# Nanobody mutations at an interface with AP complex subunit sigma

The target is AP complex subunit sigma from Neognathae.

Target sequence: MRFMLLFSRQGKLRLQKWYLATADKDKKKMVRELMQVVLARKPKMCSFLEWRDLKVVYKRYASLYFCCAIEGQDNELITLELIHRYVELLDKYFGSGLGQPEVNPKPP

Starting nanobody, numbered sequentially along the chain: EVQLVESGGGQVETGGSLRLSCQASGSTDDLPRMAWFRQRPGKEREFVATISVLTGSTTYGSSVKGRFTISRDNAKSTVYLQMNSLKPEDTAVYYCYAKSFDGDSWGQGTQVTVSS

Here is the predicted structure of the unmutated complex.
Amino acid sequence: MRFMLLFSRQGKLRLQKWYLATADKDKKKMVRELMQVVLARKPKMCSFLEWRDLKVVYKRYASLYFCCAIEGQDNELITLELIHRYVELLDKYFGSGLGQPEVNPKPP
Amino acid sequence: EVQLVESGGGQVETGGSLRLSCQASGSTDDLPRMAWFRQRPGKEREFVATISVLTGSTTYGSSVKGRFTISRDNAKSTVYLQMNSLKPEDTAVYYCYAKSFDGDSWGQGTQVTVSS
């Protein structure tokens, strides 16, 4: 896996994780280009695409896109499972503390 | 920033039903988590129900489980609380809550009064 992005339907980047050393200038360009390519795809299109010398696996959950750039030898189906696991962890994060009186969110 | 506006509160007899609505506006593109809380007279604000926008999963407080249902309409950015078999103990101000990547937001609250 080269990197993973989490971004909104409107193109707001929420998370980026890089697994290979990459210059900041190149990161910004790659993020911008890949978001543009993924957001232009129709909802019924395949969750896999080729981009530059990489394979891209993405999936939409509500208004959020989970997007992974992987190398040619990497498994697309395993990558989809990693995305699903990330969604479950993120869901637990946003639900953390609700229903626990000591840590319930307090009003302003 | 997200603004939340509750509606649908009012007075109802014991055993009756009400449906609360929470309309979200502003930066609503990616609201992963929404919930309902309530504050009974003289008590601290307590958890009622939550729904994941990402997965659709729901969780309820023990005092309302089986009687209340949280649901969401993605197209309208609206969350509902269907309250059935209401009891006088359910009398409270009900607050909508949302948690996002940018922080959390609270609505102004809507009063629910359950008469004997």

Every structure and change in binding described here comes from a computational model that judges predicted interfaces, and none is measured.

## The CDR loops around target F94 and D91

What does F101→L do in the binder's CDR3? The mutant ranks worse than the starting design. Phenylalanine lies against target L6, R14, L64, L90 and F94, whereas leucine reaches only R14 and F94. The smaller side chain seems unable to span this largely hydrophobic patch.

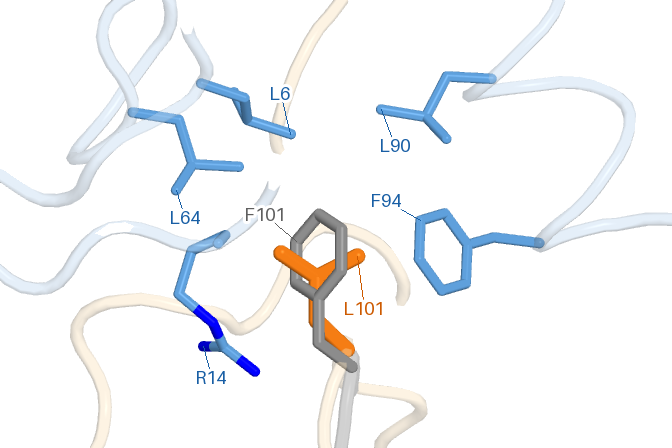
F101→L beside target L6, R14, L64, L90 and F94, with the old side chain gray, the new one orange and target residues blue. Here and below, any dashes link polar atoms that lie close in one sampled model; the description keeps to bonds found in a majority of the models.

How do P32→V and R33→A fare together in CDR1? The calculation disfavors them. Valine keeps proline's contact with target F94. Alanine, however, only grazes target L98, where arginine has a salt bridge and hydrogen bond to D91 and rests along F94, G95 and L98. That loss is the likelier cause, though neither mutation is tried alone.

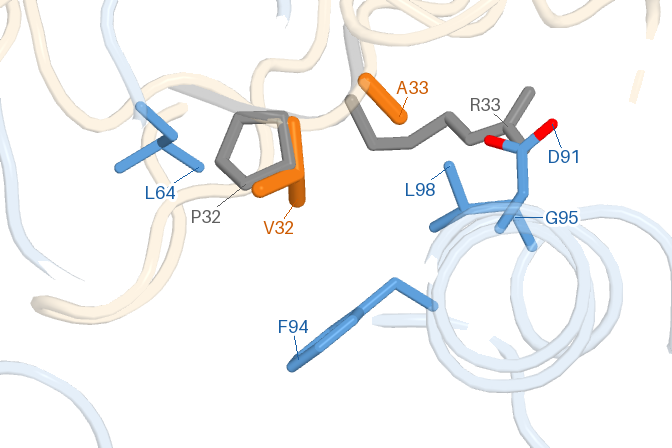
R33→A and P32→V with target L64, D91, F94, G95 and L98.

What about D29→F in CDR1 with T55→L in CDR2? This mutant is a better predicted binder and becomes the parent sequence. Position 29 gives up contacts with target S8 and Q10 but keeps a backbone hydrogen bond to S63. Leucine 55 trades threonine's hydrogen bond to target D91 for broader packing on helix residues V87, E88 and D91, and binder L54 now reaches target Y61 and V87. Covering the helix with nonpolar side chains may be the benefit, but the two mutations share the credit.

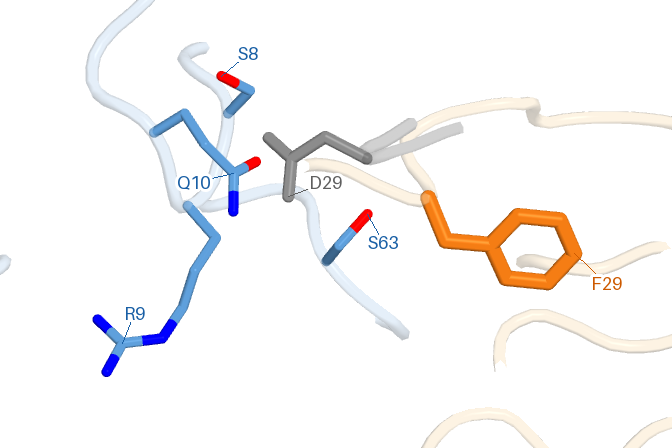
D29→F with target S8, R9, Q10 and S63.

Does the small step of D30→N in CDR1 matter? It is computed to be unfavorable. Aspartate forms a salt bridge with target R14 and also meets S8, S63 and L64. Asparagine is left with a hydrogen bond to R14. Since the two are nearly the same size, the negative charge is probably what counts.

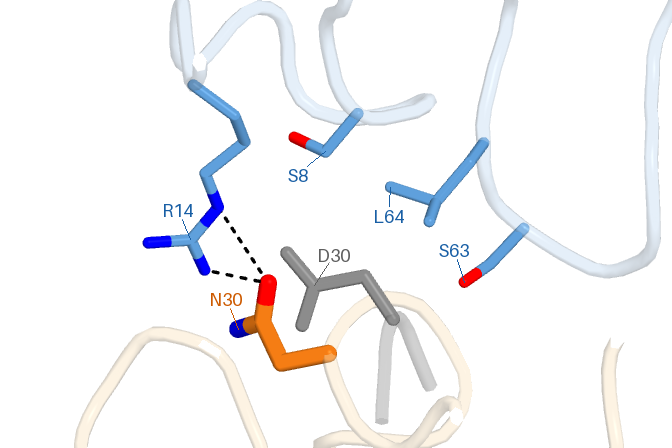
D30→N with target S8, R14, S63 and L64.

What follows from L55→R in CDR2 and S100→K in CDR3? The mutant ranks far worse than the parent sequence. Arginine retains leucine's helix contacts and adds a salt bridge to target E88, while position 100 merely brushes F94 either way. Elsewhere, binder L54 leaves target Y61 and V87, and binder D102 loses its salt bridge to R14. The new charge pair apparently cannot offset the disruption.

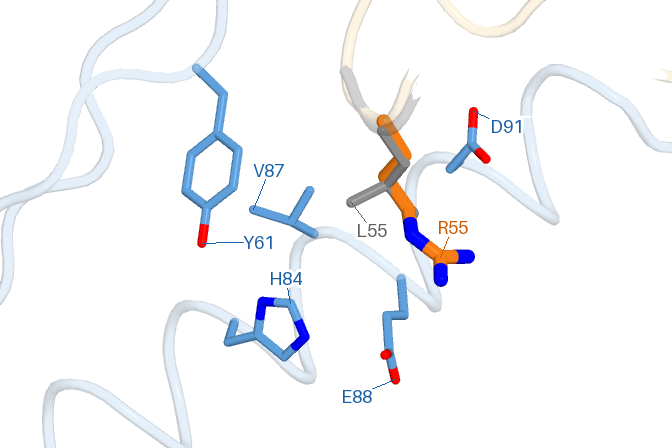
L55→R with target Y61, H84, V87, E88 and D91.

And K99→R in CDR3? The calculation favors it, and it enters the parent sequence. Lysine simply rests on target F94. Arginine keeps that contact, reaches L98 and forms hydrogen bonds to the backbone of F94 and S96. Its branched guanidinium group can donate to several carbonyl oxygens at once, which plausibly suits this spot where the target's helix gives way to a loop.

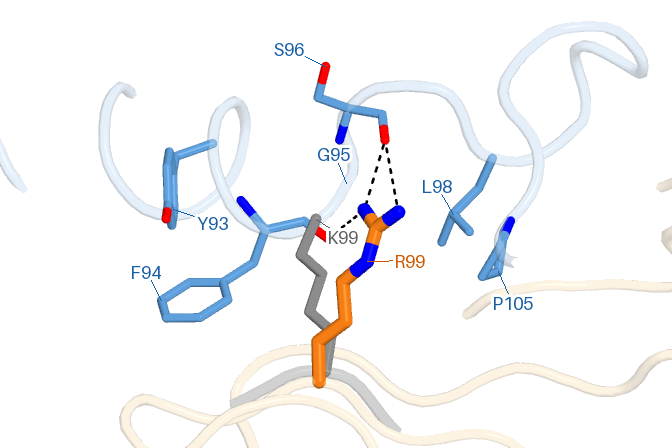
K99→R with target Y93, F94, G95, S96, L98 and P105.

How does T50→F in CDR2 combine with F101→S? The result is a far poorer predicted binder. The ring at 50 adds target G95 to threonine's contact with L98. Serine 101 makes no lasting contact, abandoning target L6, R14, L15, L90 and F94. This fits the earlier cost of shrinking F101, although the bulk at 50 may contribute too.

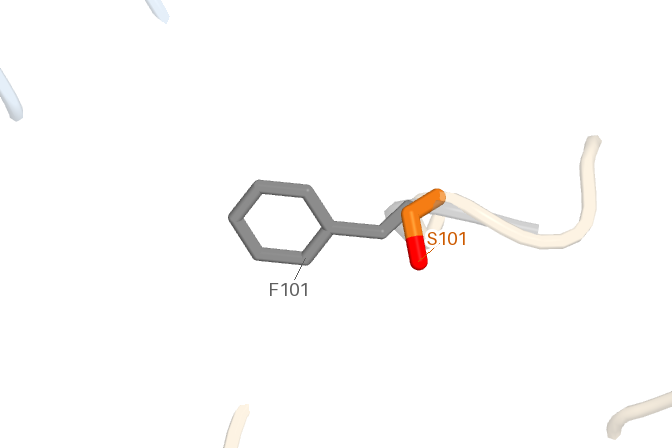
F101→S, with the old binder laid onto the new pose and no target residue near enough to draw.

What happens with L31→M and P32→E in CDR1, plus T50→P and S52→V in CDR2? They are expected to hurt greatly, and the model cannot place the mutant on the target with confidence. In the parent sequence, L31 has no stable contact, P32 meets target F94, T50 meets L98 and S52 forms a hydrogen bond to D91. Valine cannot make that bond, and proline may distort the backbone, but no single cause can be picked out.

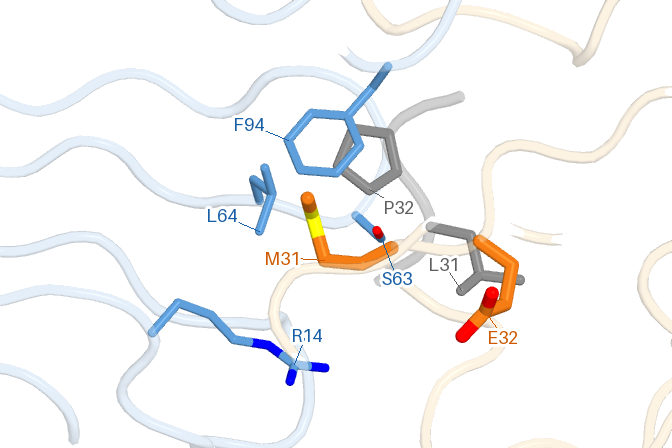
L31→M and P32→E with target R14, S63, L64 and F94.

Where do D30→Y and F101→I leave the design? It ranks far worse. Tyrosine lies against target R14 and L64 but cannot reproduce aspartate's salt bridge, and isoleucine retains only F94 from the ring's patch. Binder D102 also loses its salt bridge to R14. Both mutations remove features that the single mutants suggest are valuable: charge at 30 and a ring at 101.

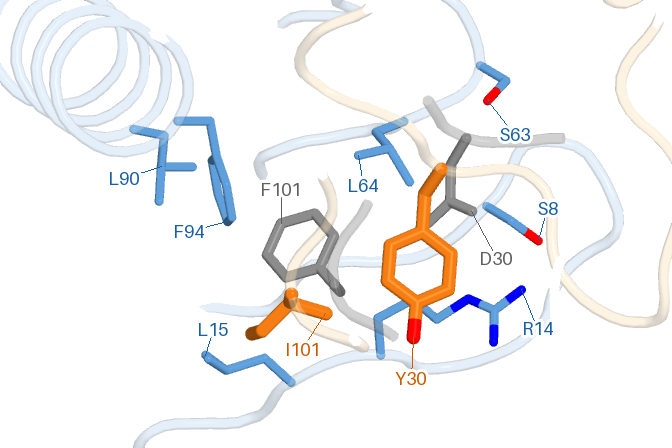
F101→I and D30→Y with target S8, R14, L15, S63, L64, L90 and F94.

What do the aromatic rings of R33→Y and L55→W bring? The calculation strongly disfavors the pair. Tyrosine preserves packing on target F94, G95 and L98 but forfeits the salt bridge to D91. Tryptophan adds target H84 to leucine's contacts with Y61, V87, E88 and D91. The missing arginine or the added bulk could be responsible, so touching more of the target is no guarantee of a better prediction.

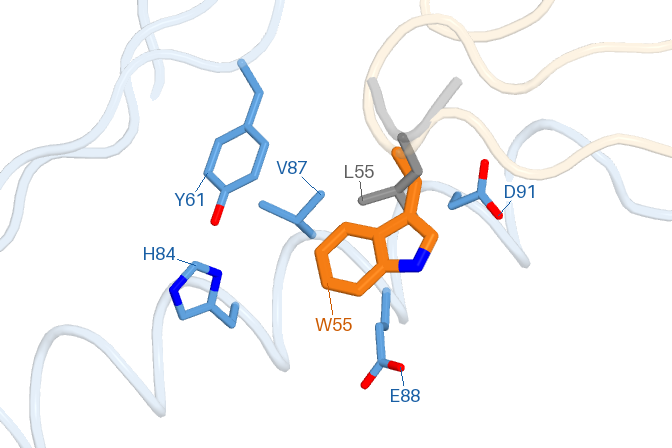
L55→W with target Y61, H84, V87, E88 and D91.

## The margins of CDR2 and CDR3

Does S100→T in CDR3 make a difference? The mutant ranks about level with the parent sequence and is not kept. Serine and threonine both just skim target F94, so the extra methyl group seems to have little to act on.

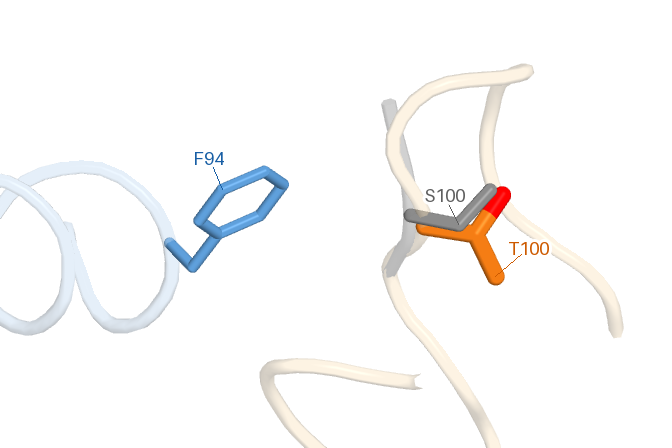
S100→T beside target F94.

What about V53→P in CDR2? It is computed to be very unfavorable. Valine only grazes target A62, and proline lightly touches A62, D91 and F94. The larger changes lie elsewhere: binder S52, L54 and L55 gain contacts with target D91, while binder R33 loses its salt bridge there, P32 leaves F94 and F29 loses its hydrogen bond to S63. Proline restricts the backbone, and may reshape CDR2 at the expense of CDR1's fit.

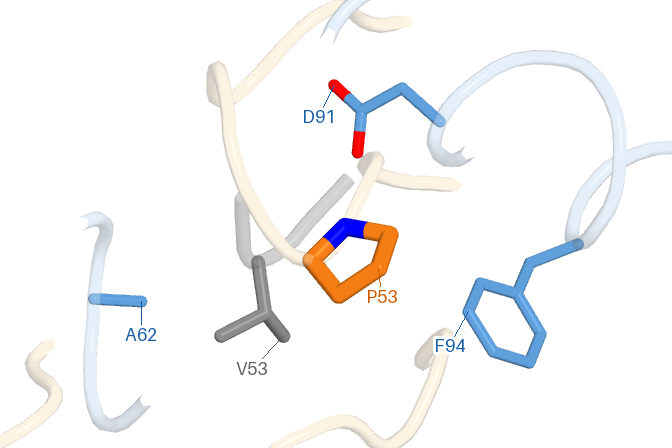
V53→P with target A62, D91 and F94.

How does the binder take P32→K, M34→I, S57→T and S100→T, spread across its CDR regions? The mutant ranks better, and all four pass into the parent sequence. Lysine 32 packs on target F94 as proline does, position 34 stays out of contact, 57 still brushes D91, and 100 drifts off F94. Binder L54 gains packing on D91 and F94 and a backbone hydrogen bond to D91, although binder R33 loses its salt bridge and D30 leaves target S8 and L64. The mutated residues' own contacts do not explain the gain, which may come from a resettling of the loops.

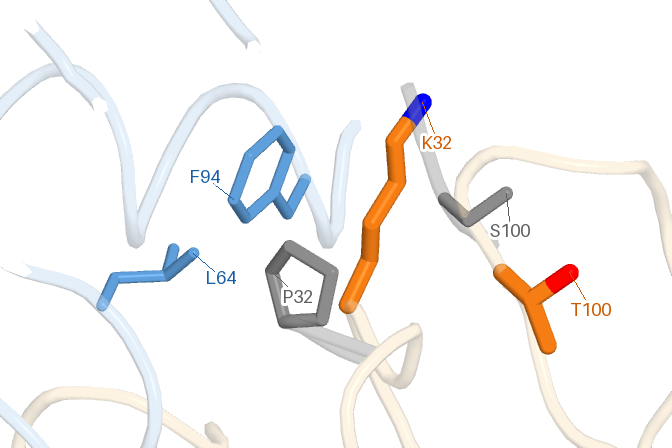
P32→K and S100→T with target L64 and F94.

## The face toward target L98 and P105

What comes of K32→R and R33→K in CDR1, L55→W in CDR2 and D104→N in CDR3? This is a much poorer predicted binder, for which no reliable docked arrangement emerges. In the parent sequence, K32 meets target F94, R33 bonds to the D91 backbone and packs on F94, G95 and L98, L55 covers the helix, and D104 grazes P105. Both mutants carrying W55 also replace R33, so the effects of those changes cannot be separated.

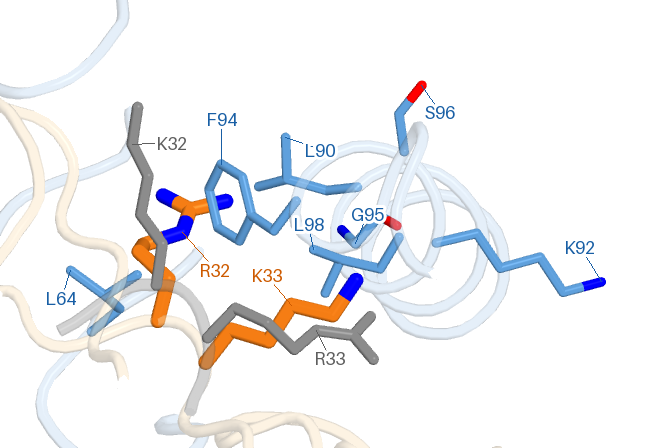
R33→K and K32→R, laid onto the earlier design's pose, with target L64, L90, K92, F94, G95, S96 and L98.

What is the effect of Y97→S at the base of CDR3? The mutant ranks far worse. Tyrosine lies against target P105, a common pairing of aromatic and proline rings, and serine makes no consistent contact. Binder F37 also leaves target L98, and R33 loses its hold on D91 and F94. The tyrosine therefore appears to support its neighbors as well as touching the target itself.

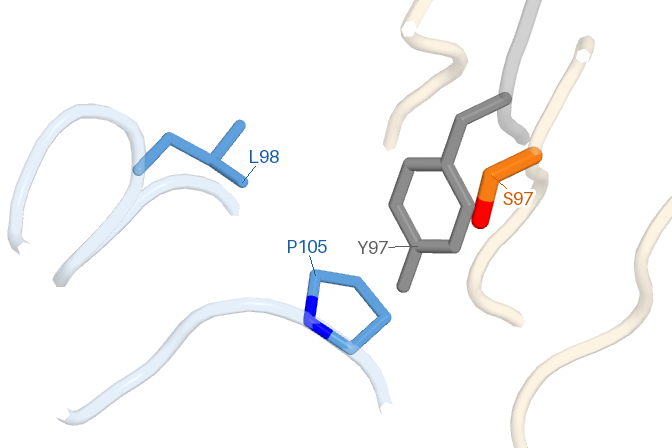
Y97→S with target L98 and P105.

And T50→Y, alone in CDR2? It is expected to hurt considerably. Like phenylalanine earlier, tyrosine touches target G95 as well as L98. Although some new contacts appear nearby, binder F29 loses target Q10 and S63, and K32 loses F94. A large ring here probably acts as a wedge that shifts the binder.

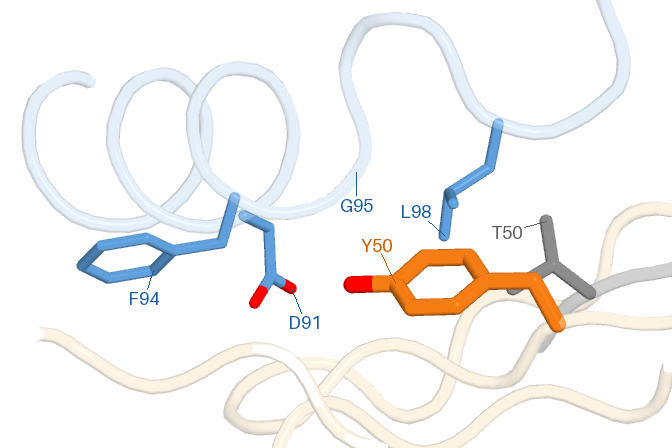
T50→Y with target D91, F94, G95 and L98.

## CDR2 against the target helix

What does L55→R do by itself? The calculation strongly disfavors it, and the parent sequence stands. Arginine keeps contact with target V87, E88 and D91 but loses Y61, and this time forms no salt bridge to E88. Binder F29 also loses target Q10 and S63. Both arginine mutants suggest that, despite the nearby acids, this site suits a compact nonpolar side chain.

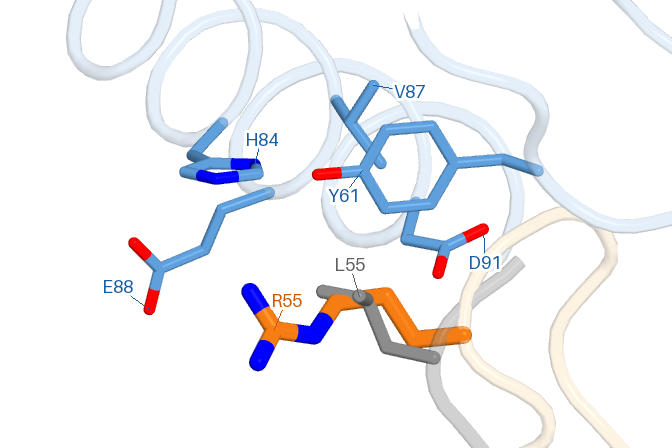
L55→R with target Y61, H84, V87, E88 and D91.

## The whole interface

The best design carries D29→F, P32→K, M34→I, T55→L, S57→T, K99→R and S100→T. It ranks far better than the start, and its interface is predicted with confidence.

Final sequence: EVQLVESGGGQVETGGSLRLSCQASGSTFDLKRIAWFRQRPGKEREFVATISVLLGTTTYGSSVKGRFTISRDNAKSTVYLQMNSLKPEDTAVYYCYARTFDGDSWGQGTQVTVSS

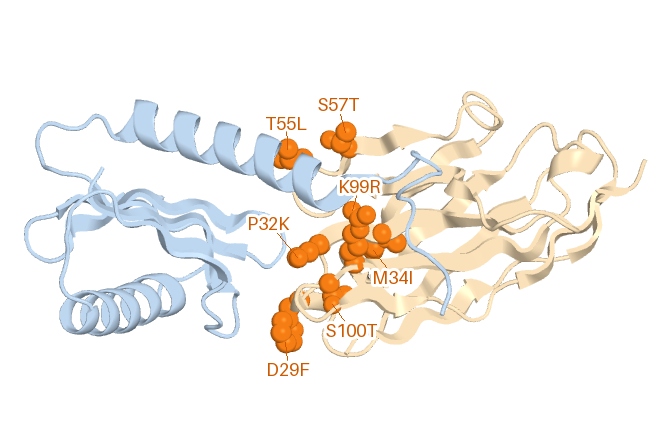
The final complex, with the target pale blue, the binder pale orange and side chains that differ from the start as orange spheres.

The predictions favor a binder that surrounds target F94 and covers its helix. That means an aromatic ring at binder 101 against target R14, L64 and F94, and leucines at 54 and 55 over Y61, V87 and D91. Binder Y97 belongs against target P105, alongside framework residues F37, R45, F47 and W106, which meet the target's loop from L98 to P108 but are never mutated here.

For polar contacts, the predictions favor aspartate at binder 30 opposite target R14 and arginine at 99 to bond with the backbone of F94 and S96. Arginine at 33 and serine at 52, both facing target D91, also look worth keeping, though they are only replaced in combination with other mutations.

The calculation argues against shrinking binder 97 or 101, neutralizing 30, or placing a large ring at 50, proline at 53 or arginine at 55. An added contact is expected to help only when the rest of the interface can accommodate it.